# Fitting a minibinder to a DUF1642 protein

The binder covers a mostly helical surface of a DUF1642 domain-containing protein from Lactiplantibacillus mudanjiangensis. Phenylalanines and leucines line this surface, alongside charged residues and a short loop.

Target sequence: MIKTYRKTATIQAEQFDGSQKMIRKYAHLVPKNVPEPSSNSWVTKNGLFEFHIGDWFISKPDGIYGPINNADFERDNTELPVIPKMVANYIKTAHSYDLSLFDFFRISFQSKKDIDSEWVCEHFELVARAWLDGYQVEEEK

Starting binder: NSYHRLSRKKVYRLARRLKELLEKYGFDPSEVERKLNELAEKGDSIPERDVARVVLEAMEEVGPREVMKLILLTPIEVKAEPD

The two are predicted to dock like this:
Amino acid sequence: MIKTYRKTATIQAEQFDGSQKMIRKYAHLVPKNVPEPSSNSWVTKNGLFEFHIGDWFISKPDGIYGPINNADFERDNTELPVIPKMVANYIKTAHSYDLSLFDFFRISFQSKKDIDSEWVCEHFELVARAWLDGYQVEEEK
Amino acid sequence: NSYHRLSRKKVYRLARRLKELLEKYGFDPSEVERKLNELAEKGDSIPERDVARVVLEAMEEVGPREVMKLILLTPIEVKAEPD
């Protein structure tokens, strides 16, 4: 029996900035060219092939895909929440104790004098999204 | 994590309380109530992850502080969590 499934994996993606570094990184997606022209375009036997600034490349375990225009990418994808490293570590610690999300919030509220607990209590919505969907760690300054 | 679960009884209670909260602040509770009731109808034990996503929708409407007071800090919610 055929059954329908929702795919739930997160993806990594990079927006094309027109740089030579990024052209070289994604050149294997061009049908036959290594791109040592300085442009975003290659003449192939099937016509002009282009990377446009603002396009996206998606990295999956089985390979790299793209280019995908920005409008289509934004329609289908949402950036994961960005959280401070101290909060990411606090979440990792909670996972190591096998806490549920609701227990994590309850404990954070009861412990609210700690910096990480207080931050969670001031950002419950963002932390809930990070816990449920995954997150990116904010770079330290 | 994905294997933490809530009892059906707790989910129905949560649906009722969130409906009351949303109505108090002038929001339409229909989707949140429907989603929680559908989750509770699937079985006696509901993944916390699924419940939390619906709770997050309520946070977006009435703000996380009020939702958290209802769910985590009220004596009724605390008494309803144990099996």

Every structure and outcome here comes from computation, with nothing measured at the bench. Each mutant is built on the running best and compared with it. Substitutions are always in the 83-residue binder, and residues numbered above 83 belong to the target.

## Helix 4 and the aromatic patch

Problem: Any binding benefit from V51F, I71E and E81S? V51 rests on F102, I71 grazes R106, and E81 has no lasting contact.

Solution: None. They are a large predicted liability, and the mutant has no reliable placement on the target. Phenylalanine may crowd F102, or glutamate may unsettle helix 4.

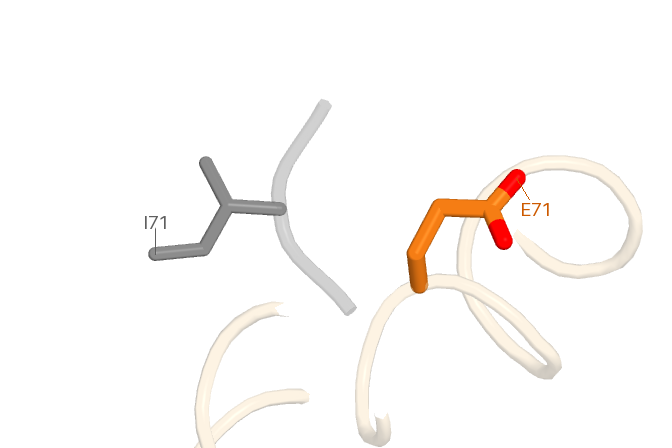
I71E on the earlier pose, with old side chains gray, new ones orange and target residues blue, though none is near enough to draw here. These views use one predicted model apiece and draw its polar contacts as dashes; the text follows the consensus of the predictions, so the two can differ.

Problem: Do I71V and L72K make the binder stick better? I71 skims R106, while L72 lies against F102 and F105.

Solution: No, predicted binding is much worse, with no dependable pose. Burying a charged lysine among aromatic rings is probably costlier than trimming isoleucine.

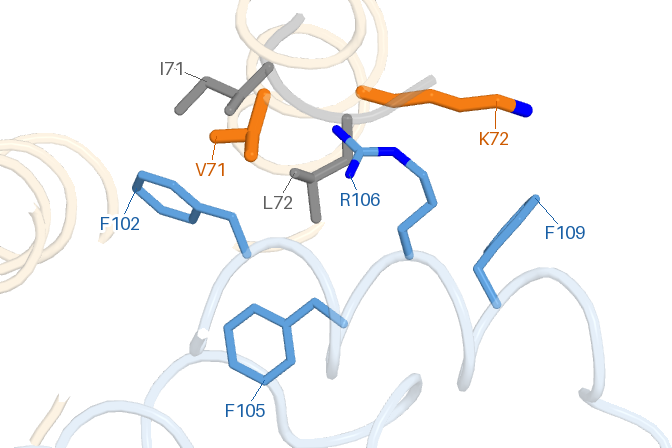
L72K and I71V on the earlier pose, with target F102, F105, R106 and F109.

Problem: Is M68L with L72I an upgrade or a downgrade? M68 touches F105 and F124, and L72 touches F102 and F105.

Solution: A predicted downgrade. L68 adds F109 and C121, while I72 trades its partners for R106 and F109. Both remain hydrophobic, so shape may matter more here than added contacts.

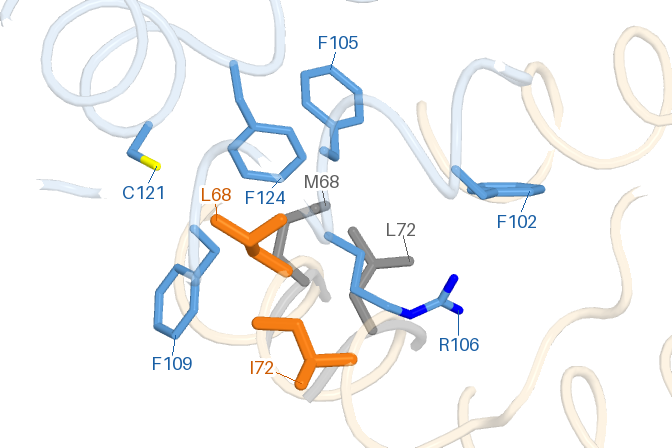
M68L and L72I with target F102, F105, F109 and F124.

Problem: R53P, P64K and L73K: good idea or bad? R53 contacts L132 and forms a salt bridge with D133, P64 brushes F124 and E125, and L73 meets F109.

Solution: Bad idea; modelled binding drops steeply and the pose becomes uncertain. Proline could disrupt helix 3, and K73 puts charge where a hydrophobic contact was.

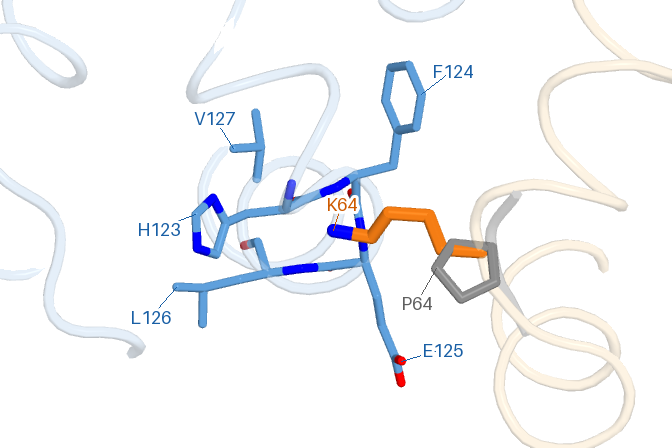
P64K on the earlier pose, near target F124 and E125.

Problem: Are R49L, L72A and E81L expected to enhance or reduce affinity? R49 touches L132 and hydrogen-bonds to its backbone, L72 covers F102 and F105, and E81 has no steady partner.

Solution: They are expected to reduce it greatly, and no clear pose emerges. Alanine may leave a cavity beside the rings, though the other substitutions could contribute.

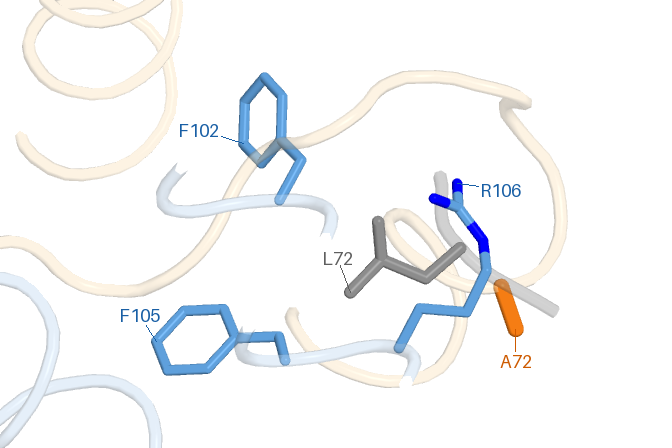
L72A on the earlier pose, with target F102, F105 and R106.

## The loop and leucines beside the patch

Problem: Any gain from Y3Q and A52I? Y3 leans on and hydrogen-bonds to D98, and A52 sits against F102 and L132.

Solution: No predicted benefit, no harm. Q3 lets go of D98, while I52 keeps its partners and adds L101. The E48 bond to S100 and R49's packing on L132 disappear, so gains and losses may cancel.

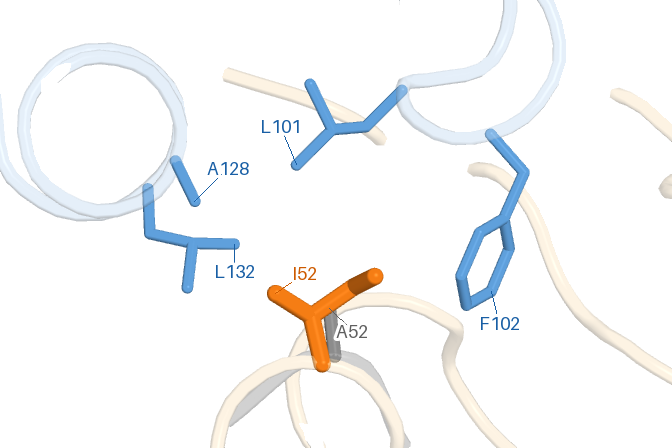
A52I with target L101, F102, A128 and L132.

Problem: Do E48D and L73V tighten binding? E48 nestles against S100, L101 and F102, hydrogen-bonding to S100 and the backbone of the other two. L73 touches F109.

Solution: No, computed binding worsens. D48 keeps only a contact with F102, and V73 loses F109. Each new side chain is one carbon shorter and probably lacks the reach.

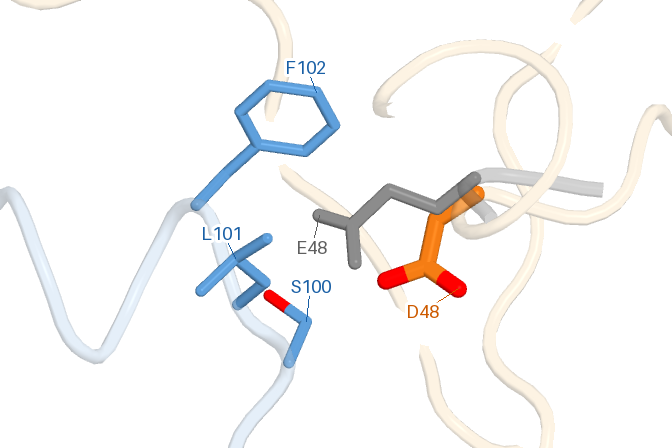
E48D with target S100, L101 and F102.

Problem: Is N1S with R53F a step up or down? N1 barely reaches H95, while R53 lies on L132 and pairs with D133.

Solution: A predicted step down, with no trustworthy pose. Phenylalanine has no polar group to offer D133, a likelier cause than the change at the chain's tip.

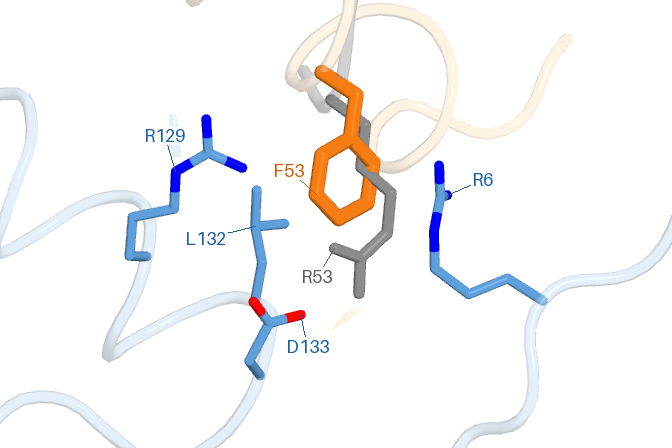
R53F with target R6, R129, L132 and D133.

Problem: Are L6P and L72H a good idea? Binder L6 touches F102, and L72 touches F102 and F105.

Solution: A bad one; predicted binding falls sharply, leaving no settled pose. Proline may distort the binder's strand, and polar histidine may fit the patch poorly.

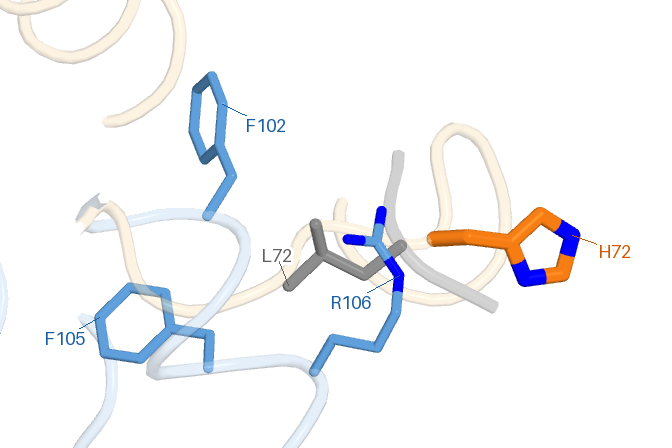
L72H on the earlier pose, with target F102, F105 and R106.

Problem: Should R49D and M68Q raise or lower affinity? R49 holds L132 through packing and a backbone hydrogen bond, and M68 contacts F105 and F124.

Solution: They are expected to lower it greatly, and the pose is unresolved. Aspartate is short and a poor helix former, but this mutant cannot separate the two effects.

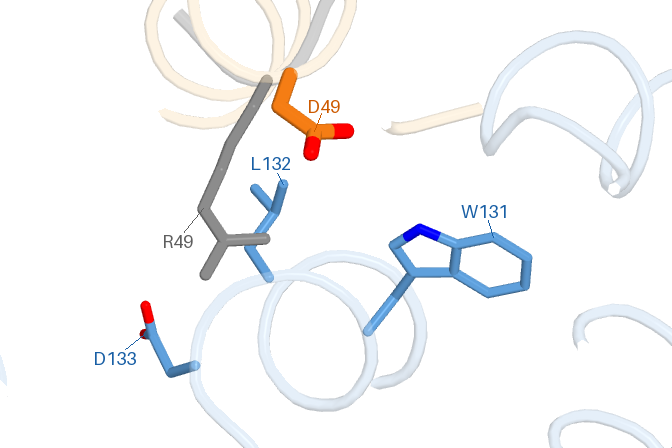
R49D on the earlier pose, with target W131, L132 and D133.

## Helix 3 and the charged rim

Problem: Any benefit from R53Y and M68Q? R53 engages L132 and D133, while M68 rests on F105 and F124.

Solution: Yes, a predicted benefit, and this becomes the running best. Y53 lies against L132 and the target's R6, and hydrogen-bonds to D133, as phenylalanine cannot. Q68 touches F109 and F124 and bonds to the C121 backbone, while M59, P64 and V67 also settle onto F124. Either substitution could be responsible, but M68Q evidently is not always harmful, casting suspicion on R49D earlier.

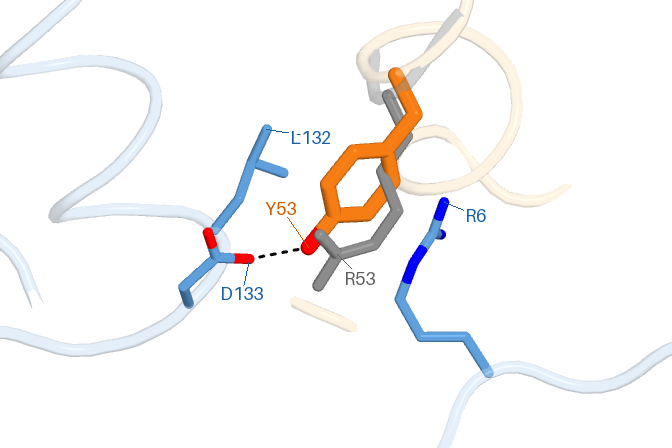
R53Y with target R6, L132 and D133.

Problem: Do A52Q, Y53H and E60K improve the grip? A52 touches L132, and Y53 contacts L132, D133 and target R6. E60 pairs with R129 but sits near the like-charged E125.

Solution: No, modelled binding is far worse, without a credible pose. Glutamine may be too polar for a spot beside L132, and histidine may fall short of D133.

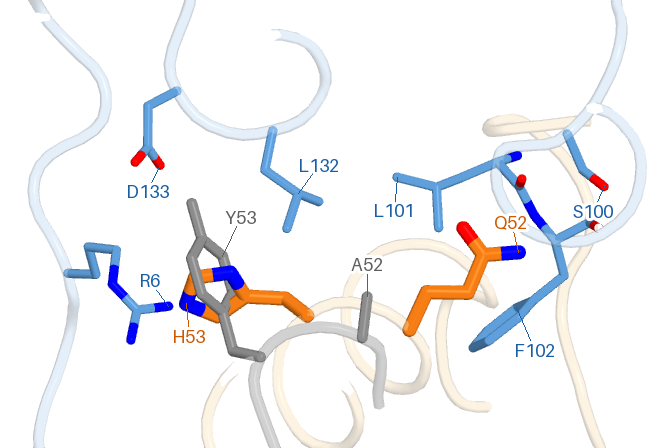
A52Q and Y53H on the earlier pose, with target R6, F102, L132 and D133.

Problem: Are K9R, Y53R and R65P an upgrade or a downgrade? K9 and R65 have no stable contacts, while Y53 touches L132 and target R6 and bonds to D133.

Solution: A predicted upgrade, and all three carry forward. R53 regains its salt bridge and bonds to the L132 backbone, despite nearby target R6 and R129. R9 stays free and P65 grazes F124. The binder shifts, bringing K69 onto F109 and F124 and L72 onto F105, while E48 leaves L101. This reseating may explain the gain.

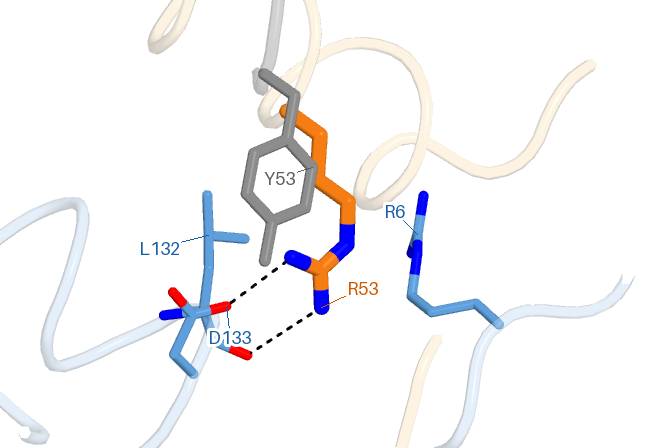
Y53R with target R6, L132 and D133.

Problem: E60R and P75A: wise or unwise? E60 pairs with R129 but presses against the negative E125, and P75 touches F102.

Solution: Wise; predicted affinity rises, giving a new running best. R60 lies along both residues and now pairs with E125, though R129 shares its charge. A75 keeps F102 and may make helix 4 more regular. K79 reaches F102, L56 reaches E125, and H4 bonds to the S100 backbone. Neither substitution can take sole credit.

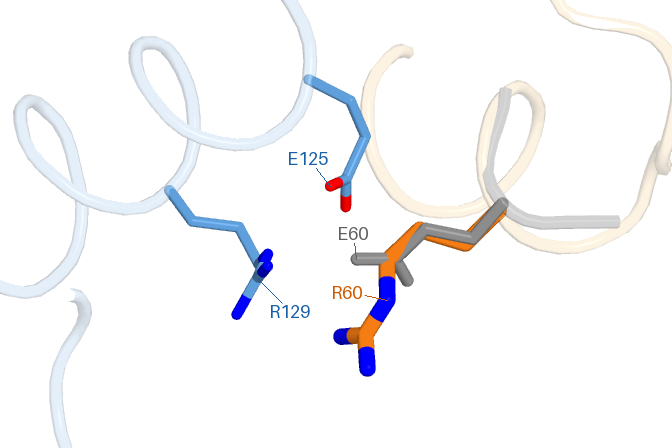
E60R with target E125 and R129.

Problem: Are E48G and R60F expected to help or hurt affinity? E48 touches F102 and hydrogen-bonds to S100 and the F102 backbone. R60 lies on R129 and pairs with E125.

Solution: They are expected to hurt it badly, and no firm pose remains. Neither replacement can make those side-chain bonds, so both ends of helix 3 probably loosen.

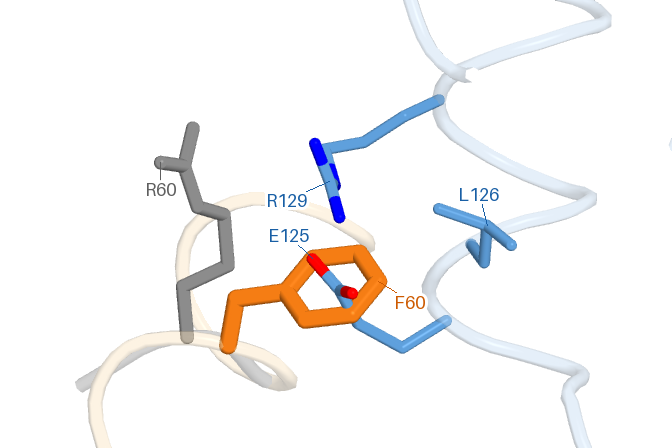
R60F on the earlier pose, with target E125, L126 and R129.

## The margins of the interface

Problem: Anything to gain from R60E and P65K? R60 touches R129 and forms a salt bridge with E125, while P65 skims F124.

Solution: No gain and no harm is predicted. E60 again faces the like-charged E125, but K65 rests on F124 and bonds to the E122 backbone. That may compensate, or the charge at 60 may matter little. The running best stands.

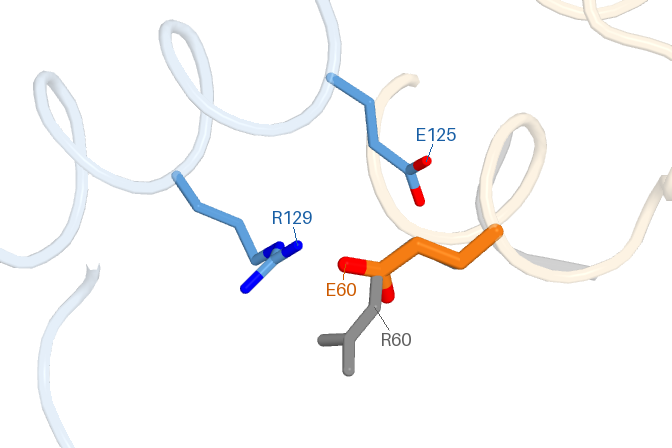
R60E with target E125 and R129.

Problem: Do L6F and Q68L strengthen binding? Binder L6 now only grazes F102, and Q68 touches F124.

Solution: No, predicted binding weakens. F6 meets F102 and L68 keeps F124, but V51 loses F102 and L56 loses L132. The larger ring may nudge helix 3 aside, although both mutants with leucine at 68 fare worse.

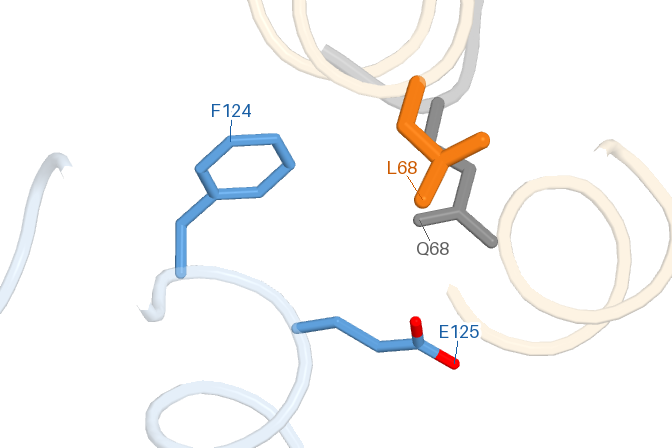
Q68L with target F124 and E125.

Problem: Is G43S with R49E an upgrade or a downgrade? G43 has no regular target contact, and R49 lies on L132 and bonds to its backbone.

Solution: Neither; a predicted sideways move, which is not kept. S43 stays free and E49 barely meets L132. The bond seems dispensable here, and negative charge alone is unlikely to explain the R49D result.

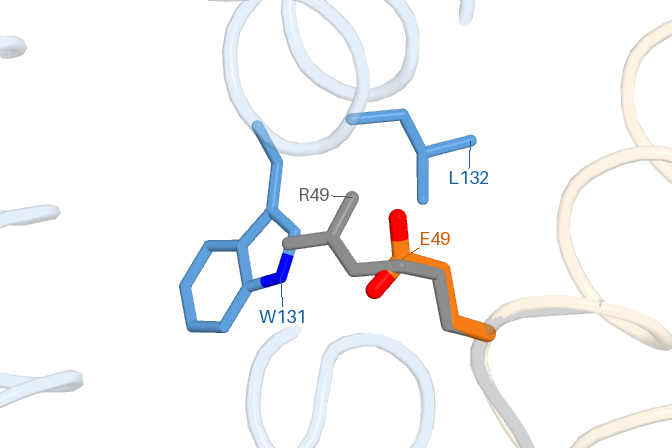
R49E with target W131 and L132.

## What the target wants

The best design carries K9R, E60R, R65P, M68Q and P75A. It is predicted to bind far better than the start, with a confidently modelled interface.

Final binder: NSYHRLSRRKVYRLARRLKELLEKYGFDPSEVERKLNELAEKGDSIPERDVARVVLEAMREVGPPEVQKLILLTAIEVKAEPD

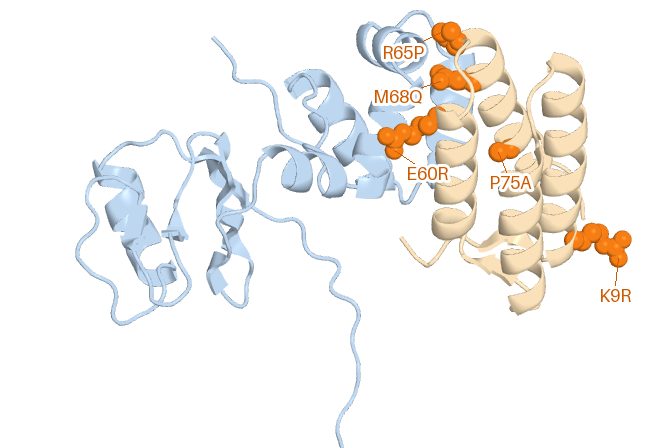
The final complex, with the target pale blue, the binder pale orange and side chains differing from the start as orange spheres.

The predictions favor hydrophobic cover for target F102, F105, F109 and F124, supplied largely by binder V51, M59, L72, L73 and I76, with A52 and L56 against L132. Leucine looks safest at 72 and 73, since every replacement belongs to a poorer mutant, although none is tested alone.

Around that core, they favor side chains that are long and polar: glutamate at 48 to reach S100 and the F102 backbone, arginine or tyrosine at 53 for D133, and glutamine over leucine at 68. H4 holds the target's D98–S100 loop, and K79 pairs with D103. Position 60 accommodates arginine or glutamate, and 49 tolerates glutamate.

The predictions argue against charge or cavities on the aromatic patch, shortening 48, removing the polar group at 53, and proline at 6 or 53.